Student: The target is a SmpA/OmlA domain-containing lipoprotein from Thalassospira: MPPHVKAIIAPLLAILLISCDDGTGYYREKINELVPIGTTEQVTLEEVTGIGWIYTYDPLDNSYLVYDPKQNENTFVRVGIKIYLDDQRKVKNINIRSFANFM

The starting nanobody is: QVKLQESGGGLVQPGGSLRLSCASSVPVTSFNFVGWYRQAPGKQRELVAGIYSSGGTDYADSVKGRFTISRDDAKNTVFLQMNSLTTEDTAVYYCNALQLIAGFLYDYWGQGTQVTVSS

A model of the two together, with the target as the first chain:
Amino acid sequence: MPPHVKAIIAPLLAILLISCDDGTGYYREKINELVPIGTTEQVTLEEVTGIGWIYTYDPLDNSYLVYDPKQNENTFVRVGIKIYLDDQRKVKNINIRSFANFM
Amino acid sequence: QVKLQESGGGLVQPGGSLRLSCASSVPVTSFNFVGWYRQAPGKQRELVAGIYSSGGTDYADSVKGRFTISRDDAKNTVFLQMNSLTTEDTAVYYCNALQLIAGFLYDYWGQGTQVTVSS
């Protein structure tokens, strides 16, 4: 049962097994709330840093890699957020990916 | 290879203070974030304090007002000043540094320093 969609805290179960949250659901919901498509670069960086996340720019694809350091409390799965900008430097796309073990 | 070395742990009585140091083999200005994490036996590791490249800081609620993180760029060292210690602060304290370079995340951990608060 992969990452899931509503804010269902799957009755984390007590249940069966699951398991199927790859760690991305929270970050997908949070980043889409903070920086909807069309958000400016400046506001994006202000929102991200305002909640304690860090970032770096990647000029190869005109994007920001964004990371929440709180994830380092648990090393099992790490989630990265890629925020792509258009030519007017507004958010055009956001990719979320999990790293089963980055380095 | 980036190396982090913690020091300054030890045994202290409740109400006492300790200052932890995290010495880096590279400039601390090269990190996007440096954090102090702690782990007590049988508990999950927790982020206690962090300092961002901007100089901004953040703290766990359990340590706000008692702990202060700071950075000395000339010494390549990040400090954690811990005041008003209680037995609940007993843990191994780890320094962690994050670098985000060209779409990649690198993290580095020290080996930890024990803090024991006991009468």
């Amino acid at each position: 049962m992969p990452p899931h969609v509503k804010a269902i805290i799957a009755p984390l179960l007590a249940i069966l097994l699951i398991s199927c949250d790859d760690g991305t659901g929270y970050y997908r919901e949070k980043i889409n709330e903070l920086v909807p498509i069309g958000t400016t670069e400046q506001v994006t960086l202000e929102e991200v840093t305002g909640i304690g996340w860090i970032y770096t720019y990647d000029p190869l694809d005109n994007s920001y890699l964004v990371y929440d350091p709180k994830q380092n409390e648990n090393t099992f799965v790490r989630v990265g957020i890629k925020i792509y900008l258009d030519d007017q430097r507004k958010v055009k796309n956001i990719n979320i990916r999990s790293f089963a073990n980055f380095m | 290879q980036v190396k982090l070395q913690e020091s300054g742990g030890g045994l202290v009585q409740p109400g006492g203070s300790l200052r932890l140091s995290c010495a880096s083999s590279v400039p601390v200005t090269s990190f996007n974030f440096v954090g102090w994490y702690r782990q007590a036996p049988g508990k999950q590791r927790e982020l206690v304090a962090g300092i961002y490249s901007s100089g901004g800081t953040d703290y766990a609620d359990s340590v706000k007002g008692r702990f202060t993180i700071s950075r000395d760029d000339a010494k390549n060292t990040v400090f954690l000043q811990m005041n008003s210690l209680t037995t609940e602060d007993t843990a191994v304290y780890y320094c962690n540094a994050l670098q985000l370079i060209a779409g990649f995340l690198y993290d580095y951990w020290g080996q930890g320093t024990q803090v024991t608060v006991s009468s």

Tutor: Every structure and change in binding here is a computational prediction, not an observation.

Student: Numbering each chain sequentially, what does the binder mutation Y106→W do?

Tutor: Computed binding goes down. In CDR3, tyrosine rests against target M103, whereas the larger tryptophan finds no steady partner. Binder N32 also loses its packing against target I54.

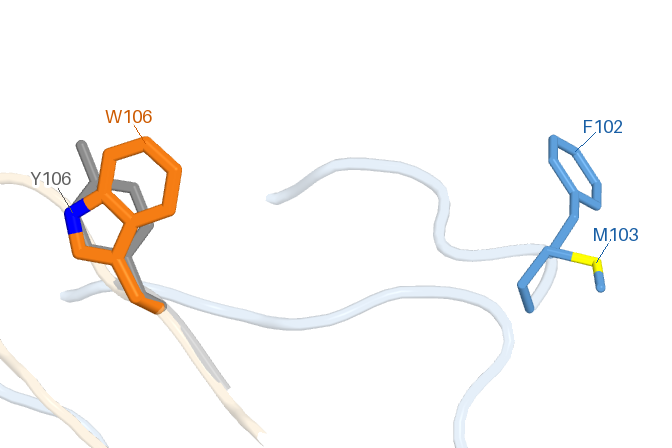
Y106→W near target F102 and M103, with the old side chain gray, the new orange and target residues blue. Dashes in these pictures mark polar contacts in a single prediction; a bond that most other predictions lack is treated as absent in the text.

Student: What about L100→V/Y106→A?

Tutor: This variant is expected to be a far weaker binder. L100, also in CDR3, lies across target strand residues I54, Y55, T56 and Y67, its backbone hydrogen-bonding to T56. Both mutations shrink contacting side chains, but the variant cannot be placed reliably, so its contacts are unknown.

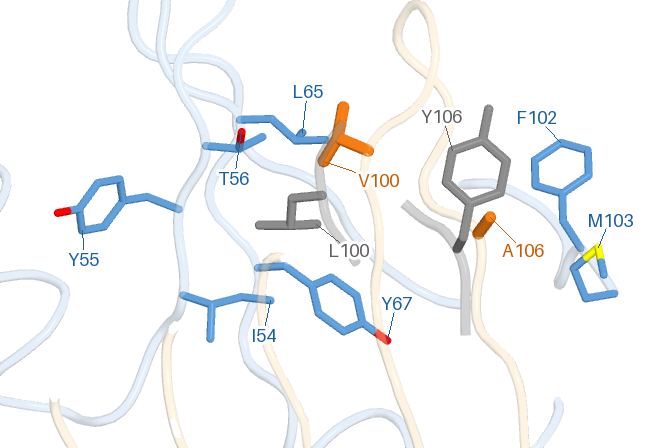
L100→V/Y106→A with target I54, T56, Y67 and M103.

Student: And L98→D/I101→L, both in CDR3?

Tutor: Computed binding falls sharply, leaving no dependable structure. Binder L98 sits against target I54, Y67 and P69, while I101 only grazes target T56. Burying a charge in that nonpolar patch is a plausible cause, though it isn't isolated.

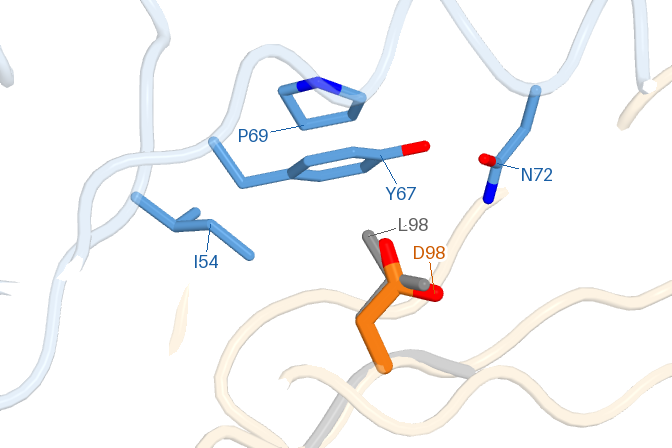
L98→D overlaid on the earlier pose, by target I54, Y67 and P69.

Student: How does N96→T/D107→L fare?

Tutor: It is computed to be very unfavorable. In CDR3, N96 hydrogen-bonds to target N72, and D107 forms a salt bridge with target R78. The new arrangement is uncertain, but leucine cannot keep that charge pair.

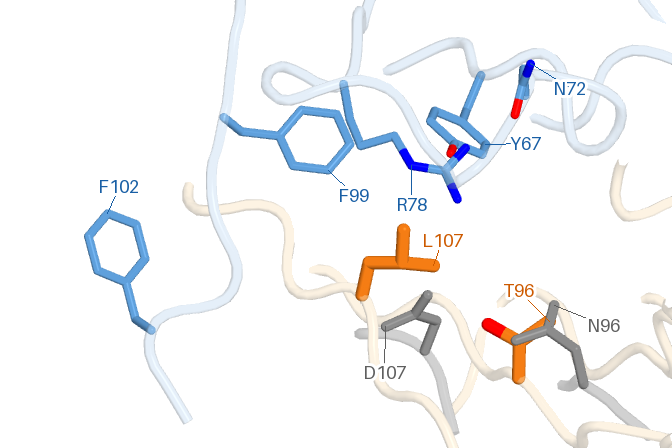
N96→T/D107→L near target N72 and R78.

Student: What happens with L98→G/G103→F?

Tutor: Computed binding drops steeply, and no clear docking emerges. Glycine removes L98's nonpolar side chain, while phenylalanine may be hard to fit where CDR3's G103 skims target T56, D58, L65 and R97.

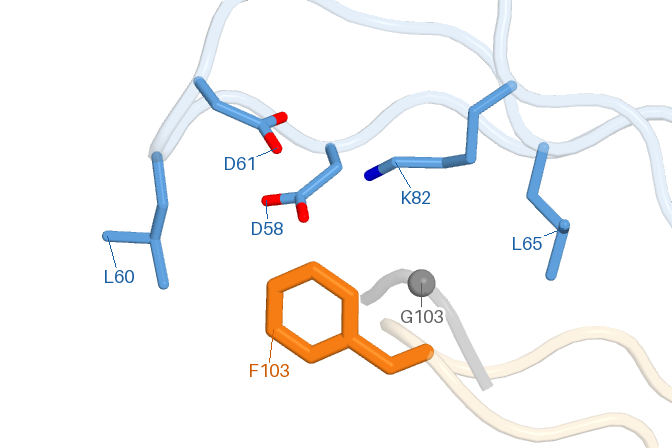
G103→F near target D58, L65 and K82.

Student: And L100→V/D107→E?

Tutor: A much weaker binder is expected, with no trustworthy placement. Valine branches closer to the backbone than leucine, and glutamate reaches farther than aspartate, so either might upset the fit, at target T56 or R78 respectively.

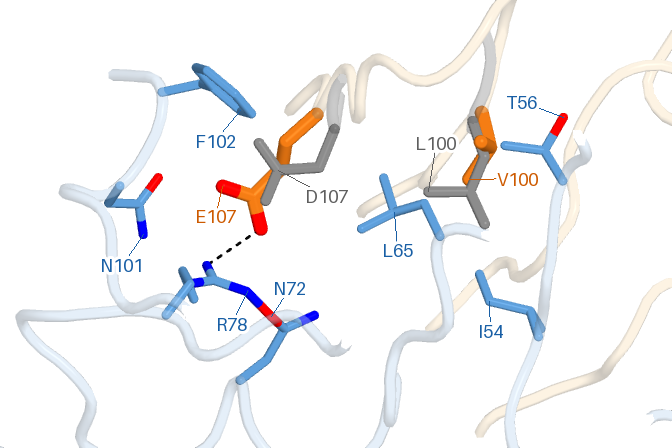
L100→V/D107→E with target I54, T56 and R78.

Student: What of N32→R/L98→Y?

Tutor: That pair is computed to be strongly unfavorable. N32, in CDR1, touches target I54 and hydrogen-bonds to the backbone of Y55. Both replacements are larger and may crowd the surface around I54, though the complex is too uncertain to tell.

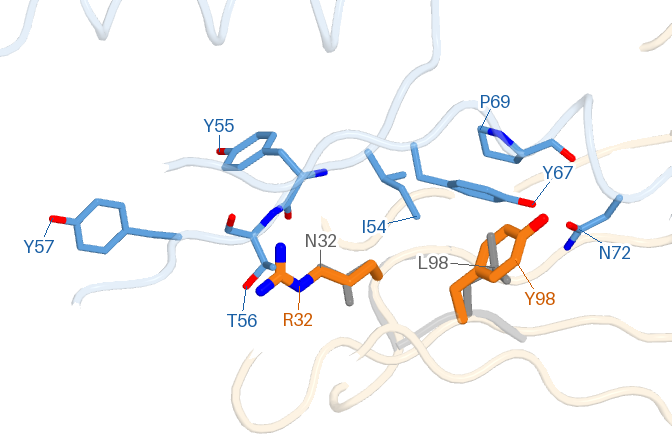
N32→R/L98→Y overlaid on the earlier pose, by target I54, Y55 and Y67.

Student: What does L100→G do?

Tutor: Computed binding goes up, and this variant replaces the starting design as the incumbent. Glycine gives up leucine's packing and only brushes target T56, while binder L105 now reaches target I54. The loop may settle differently, but the contacts don't fully explain the gain.

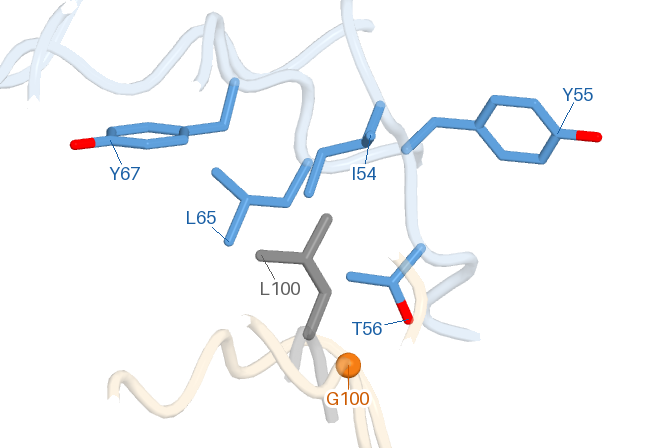
L100→G beside target I54, Y55, T56 and Y67.

Student: From there, Y52→N/G100→Q?

Tutor: Computed binding goes far down, with no credible pose. Y52, in CDR2, lies against target G52 and I54 and hydrogen-bonds to the G52 backbone. Asparagine is probably too short for that, and the glutamine may contribute too.

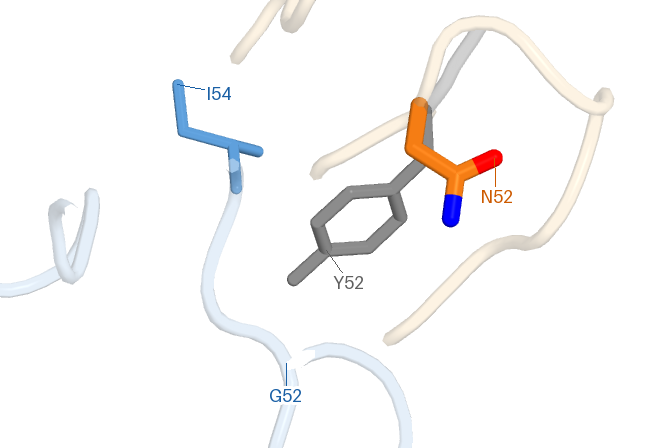
Y52→N overlaid on the earlier pose, by target G52 and I54.

Student: And F33→T/G103→L?

Tutor: This is expected to bind far more weakly, and its geometry is unresolved. F33, in CDR1, covers target I54 and P69. Threonine offers less nonpolar surface, while leucine adds bulk near target T56 and D58; either could matter.

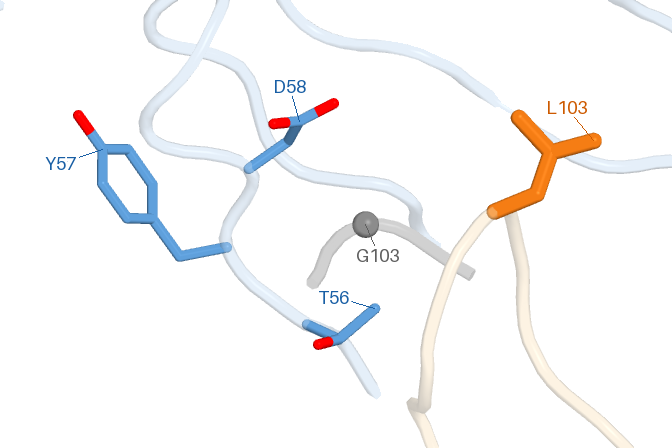
G103→L overlaid on the earlier pose, by target T56, Y57 and D58.

Student: How about N96→K/L105→M?

Tutor: It is computed to be favorable and becomes the incumbent. Position 96 trades its hydrogen bond to target N72 for a salt bridge with target E73, despite the like charge of target R78 nearby. Methionine, also in CDR3, keeps leucine's contacts with target I54 and Y67.

The pose also shifts. Framework residues Y37 and L47 lose hydrogen bonds, while binder Q44, Y52 and D58 gain contacts with target N74, P69 and K70, respectively. The salt bridge may help, but neither mutation is tested alone.

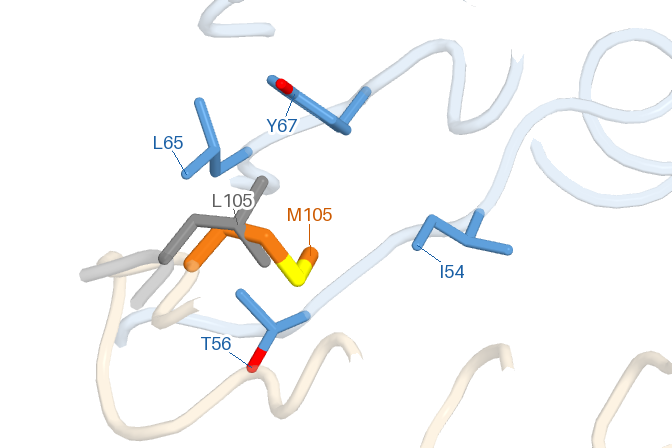
L105→M near target I54, L65 and Y67.

Student: What follows from Y52→E/M105→E?

Tutor: Computed binding plunges, and the nanobody has no well-defined position. Both original residues touch target I54, so the mutations probably bring negative charges onto a surface suited to nonpolar groups.

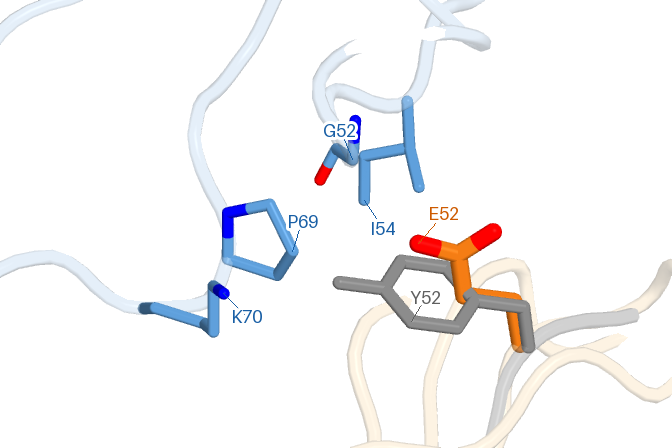
Y52→E overlaid on the earlier pose, by target G52, I54 and P69.

Student: What about G100→H/I101→N?

Tutor: It is computed to be highly unfavorable, with no reliable complex. In the incumbent, G100's backbone hydrogen-bonds to target T56, which binder I101 lightly touches. A bulky ring followed by a polar residue might disturb that stretch of the loop.

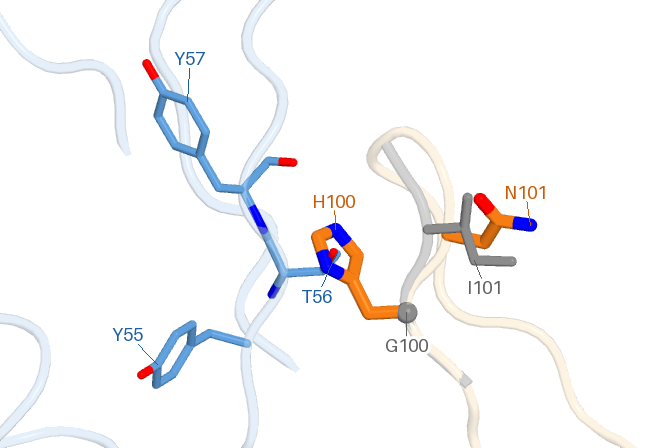
G100→H/I101→N overlaid on the earlier pose, by target Y55, T56 and Y57.

Student: And Y52→N alone?

Tutor: A weaker binder is expected. Asparagine makes no lasting contact, losing tyrosine's hydrogen bond and its packing against target G52, I54 and P69. This isolates the value of the tyrosine.

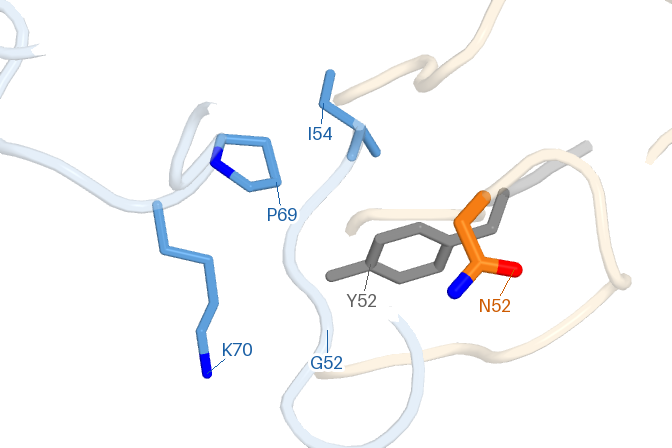
Y52→N near target G52, I54 and P69.

Student: How does G100→T/M105→G do?

Tutor: Computed binding goes down heavily, and the docking is unclear. Glycine removes the side chain that meets target I54 and Y67, while branched threonine may strain the backbone bonded to target T56.

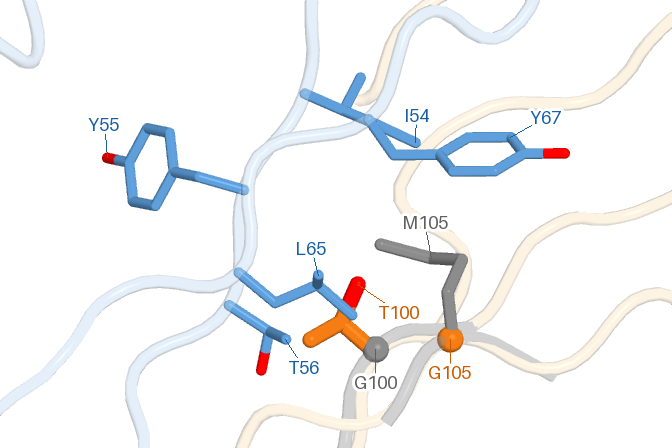
G100→T/M105→G overlaid on the earlier pose, by target I54, T56 and Y67.

Student: And F33→S/Y52→K?

Tutor: This is expected to be a far weaker binder, with contacts that cannot be assigned. It removes two aromatic rings from target I54 and P69, and a small polar residue and a charged one are probably poor substitutes.

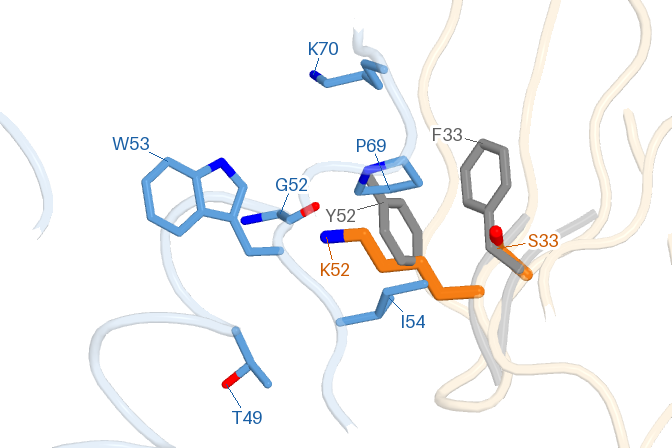
F33→S/Y52→K overlaid on the earlier pose, by target G52, I54 and P69.

Student: What does G100→L/G103→N do?

Tutor: Computed binding goes up, making this the incumbent. The restored leucine lies against target I54, Y55 and T56 and keeps the backbone hydrogen bond. Where glycine only skimmed the surface, N103 hydrogen-bonds to target K82 and R97. Binder A102 also gains contact with target D58, though M105 loses target I54, and binder K96 and W109 lose packing against target E73.

Since glycine beat leucine at 100 earlier, the asparagine is a tempting explanation. But the pose has shifted since then, so neither mutation can take the credit alone.

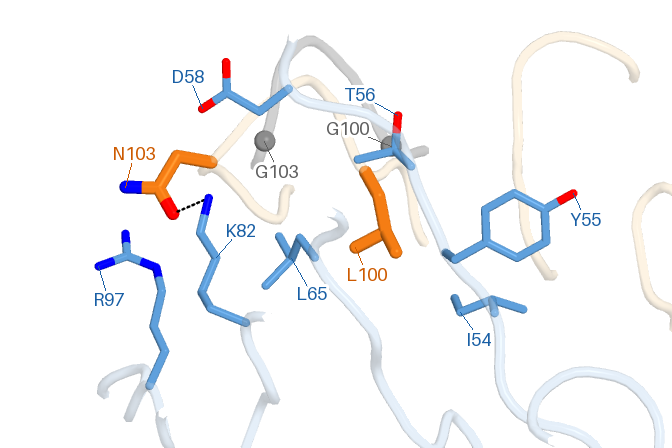
G100→L/G103→N with target I54, T56, K82 and R97.

Student: And L98→W/I101→H?

Tutor: It is computed to be strongly unfavorable. Tryptophan keeps target I54 and Y67 but swaps P69 for R78, while histidine, like isoleucine, only grazes target T56. Despite some new contacts elsewhere, binder Y52 loses target P69, and N103 loses its backbone hydrogen bond to target R97. The larger ring may push the interface out of alignment.

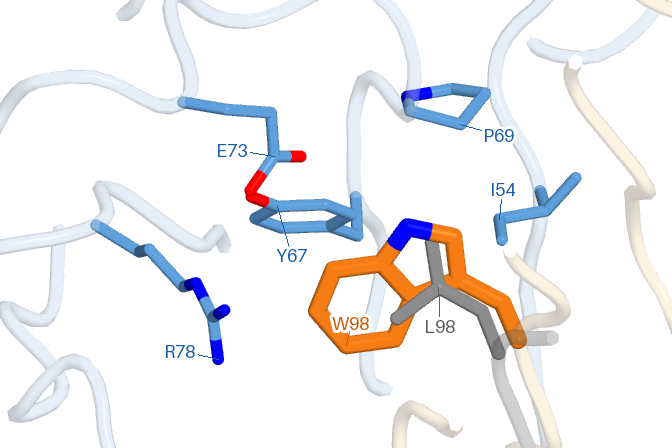
L98→W near target I54, Y67, P69 and R78.

Student: Which design is best overall?

Tutor: The incumbent carrying N96→K/G103→N/L105→M, with position 100 back to leucine. Its interface is predicted with confidence, and it is expected to be a far stronger binder than the start. Its sequence is: QVKLQESGGGLVQPGGSLRLSCASSVPVTSFNFVGWYRQAPGKQRELVAGIYSSGGTDYADSVKGRFTISRDDAKNTVFLQMNSLTTEDTAVYYCKALQLIANFMYDYWGQGTQVTVSS

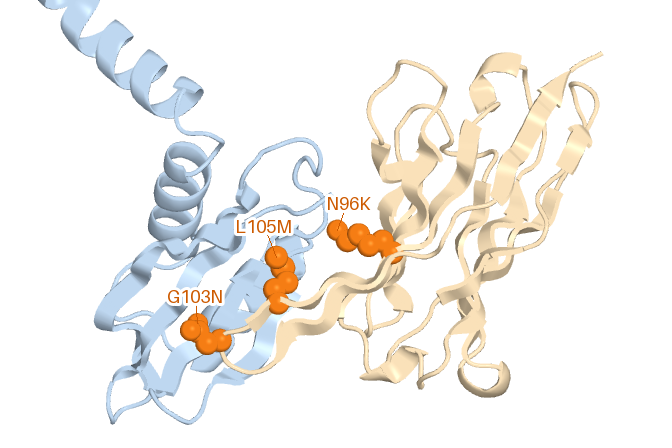
The whole final complex, with the target pale blue, the binder pale orange and side chains that differ from the start as orange spheres.

Student: So what does this target want from a binder?

Tutor: The predictions favor nonpolar cover over target I54, Y67 and P69, from aromatic rings at binder 33 and 52, leucine at 98, and methionine or leucine at 105. Binder N32 and Y52 add hydrogen bonds to the target backbone. Position 100 bonds through its own backbone to target T56, and both leucine and glycine can serve there.

Around that patch, they favor matched polar partners: binder K96 with target E73, D107 with target R78, binder D58 with target K70, and N103 with target K82 and R97.

They disfavor asparagine at binder 52 and tryptophan at 106. Variants that put charge on the nonpolar patch, shrink F33, resize L98 or add a large nonpolar residue at 103 also fare poorly, though those warnings come from paired mutations and are less certain.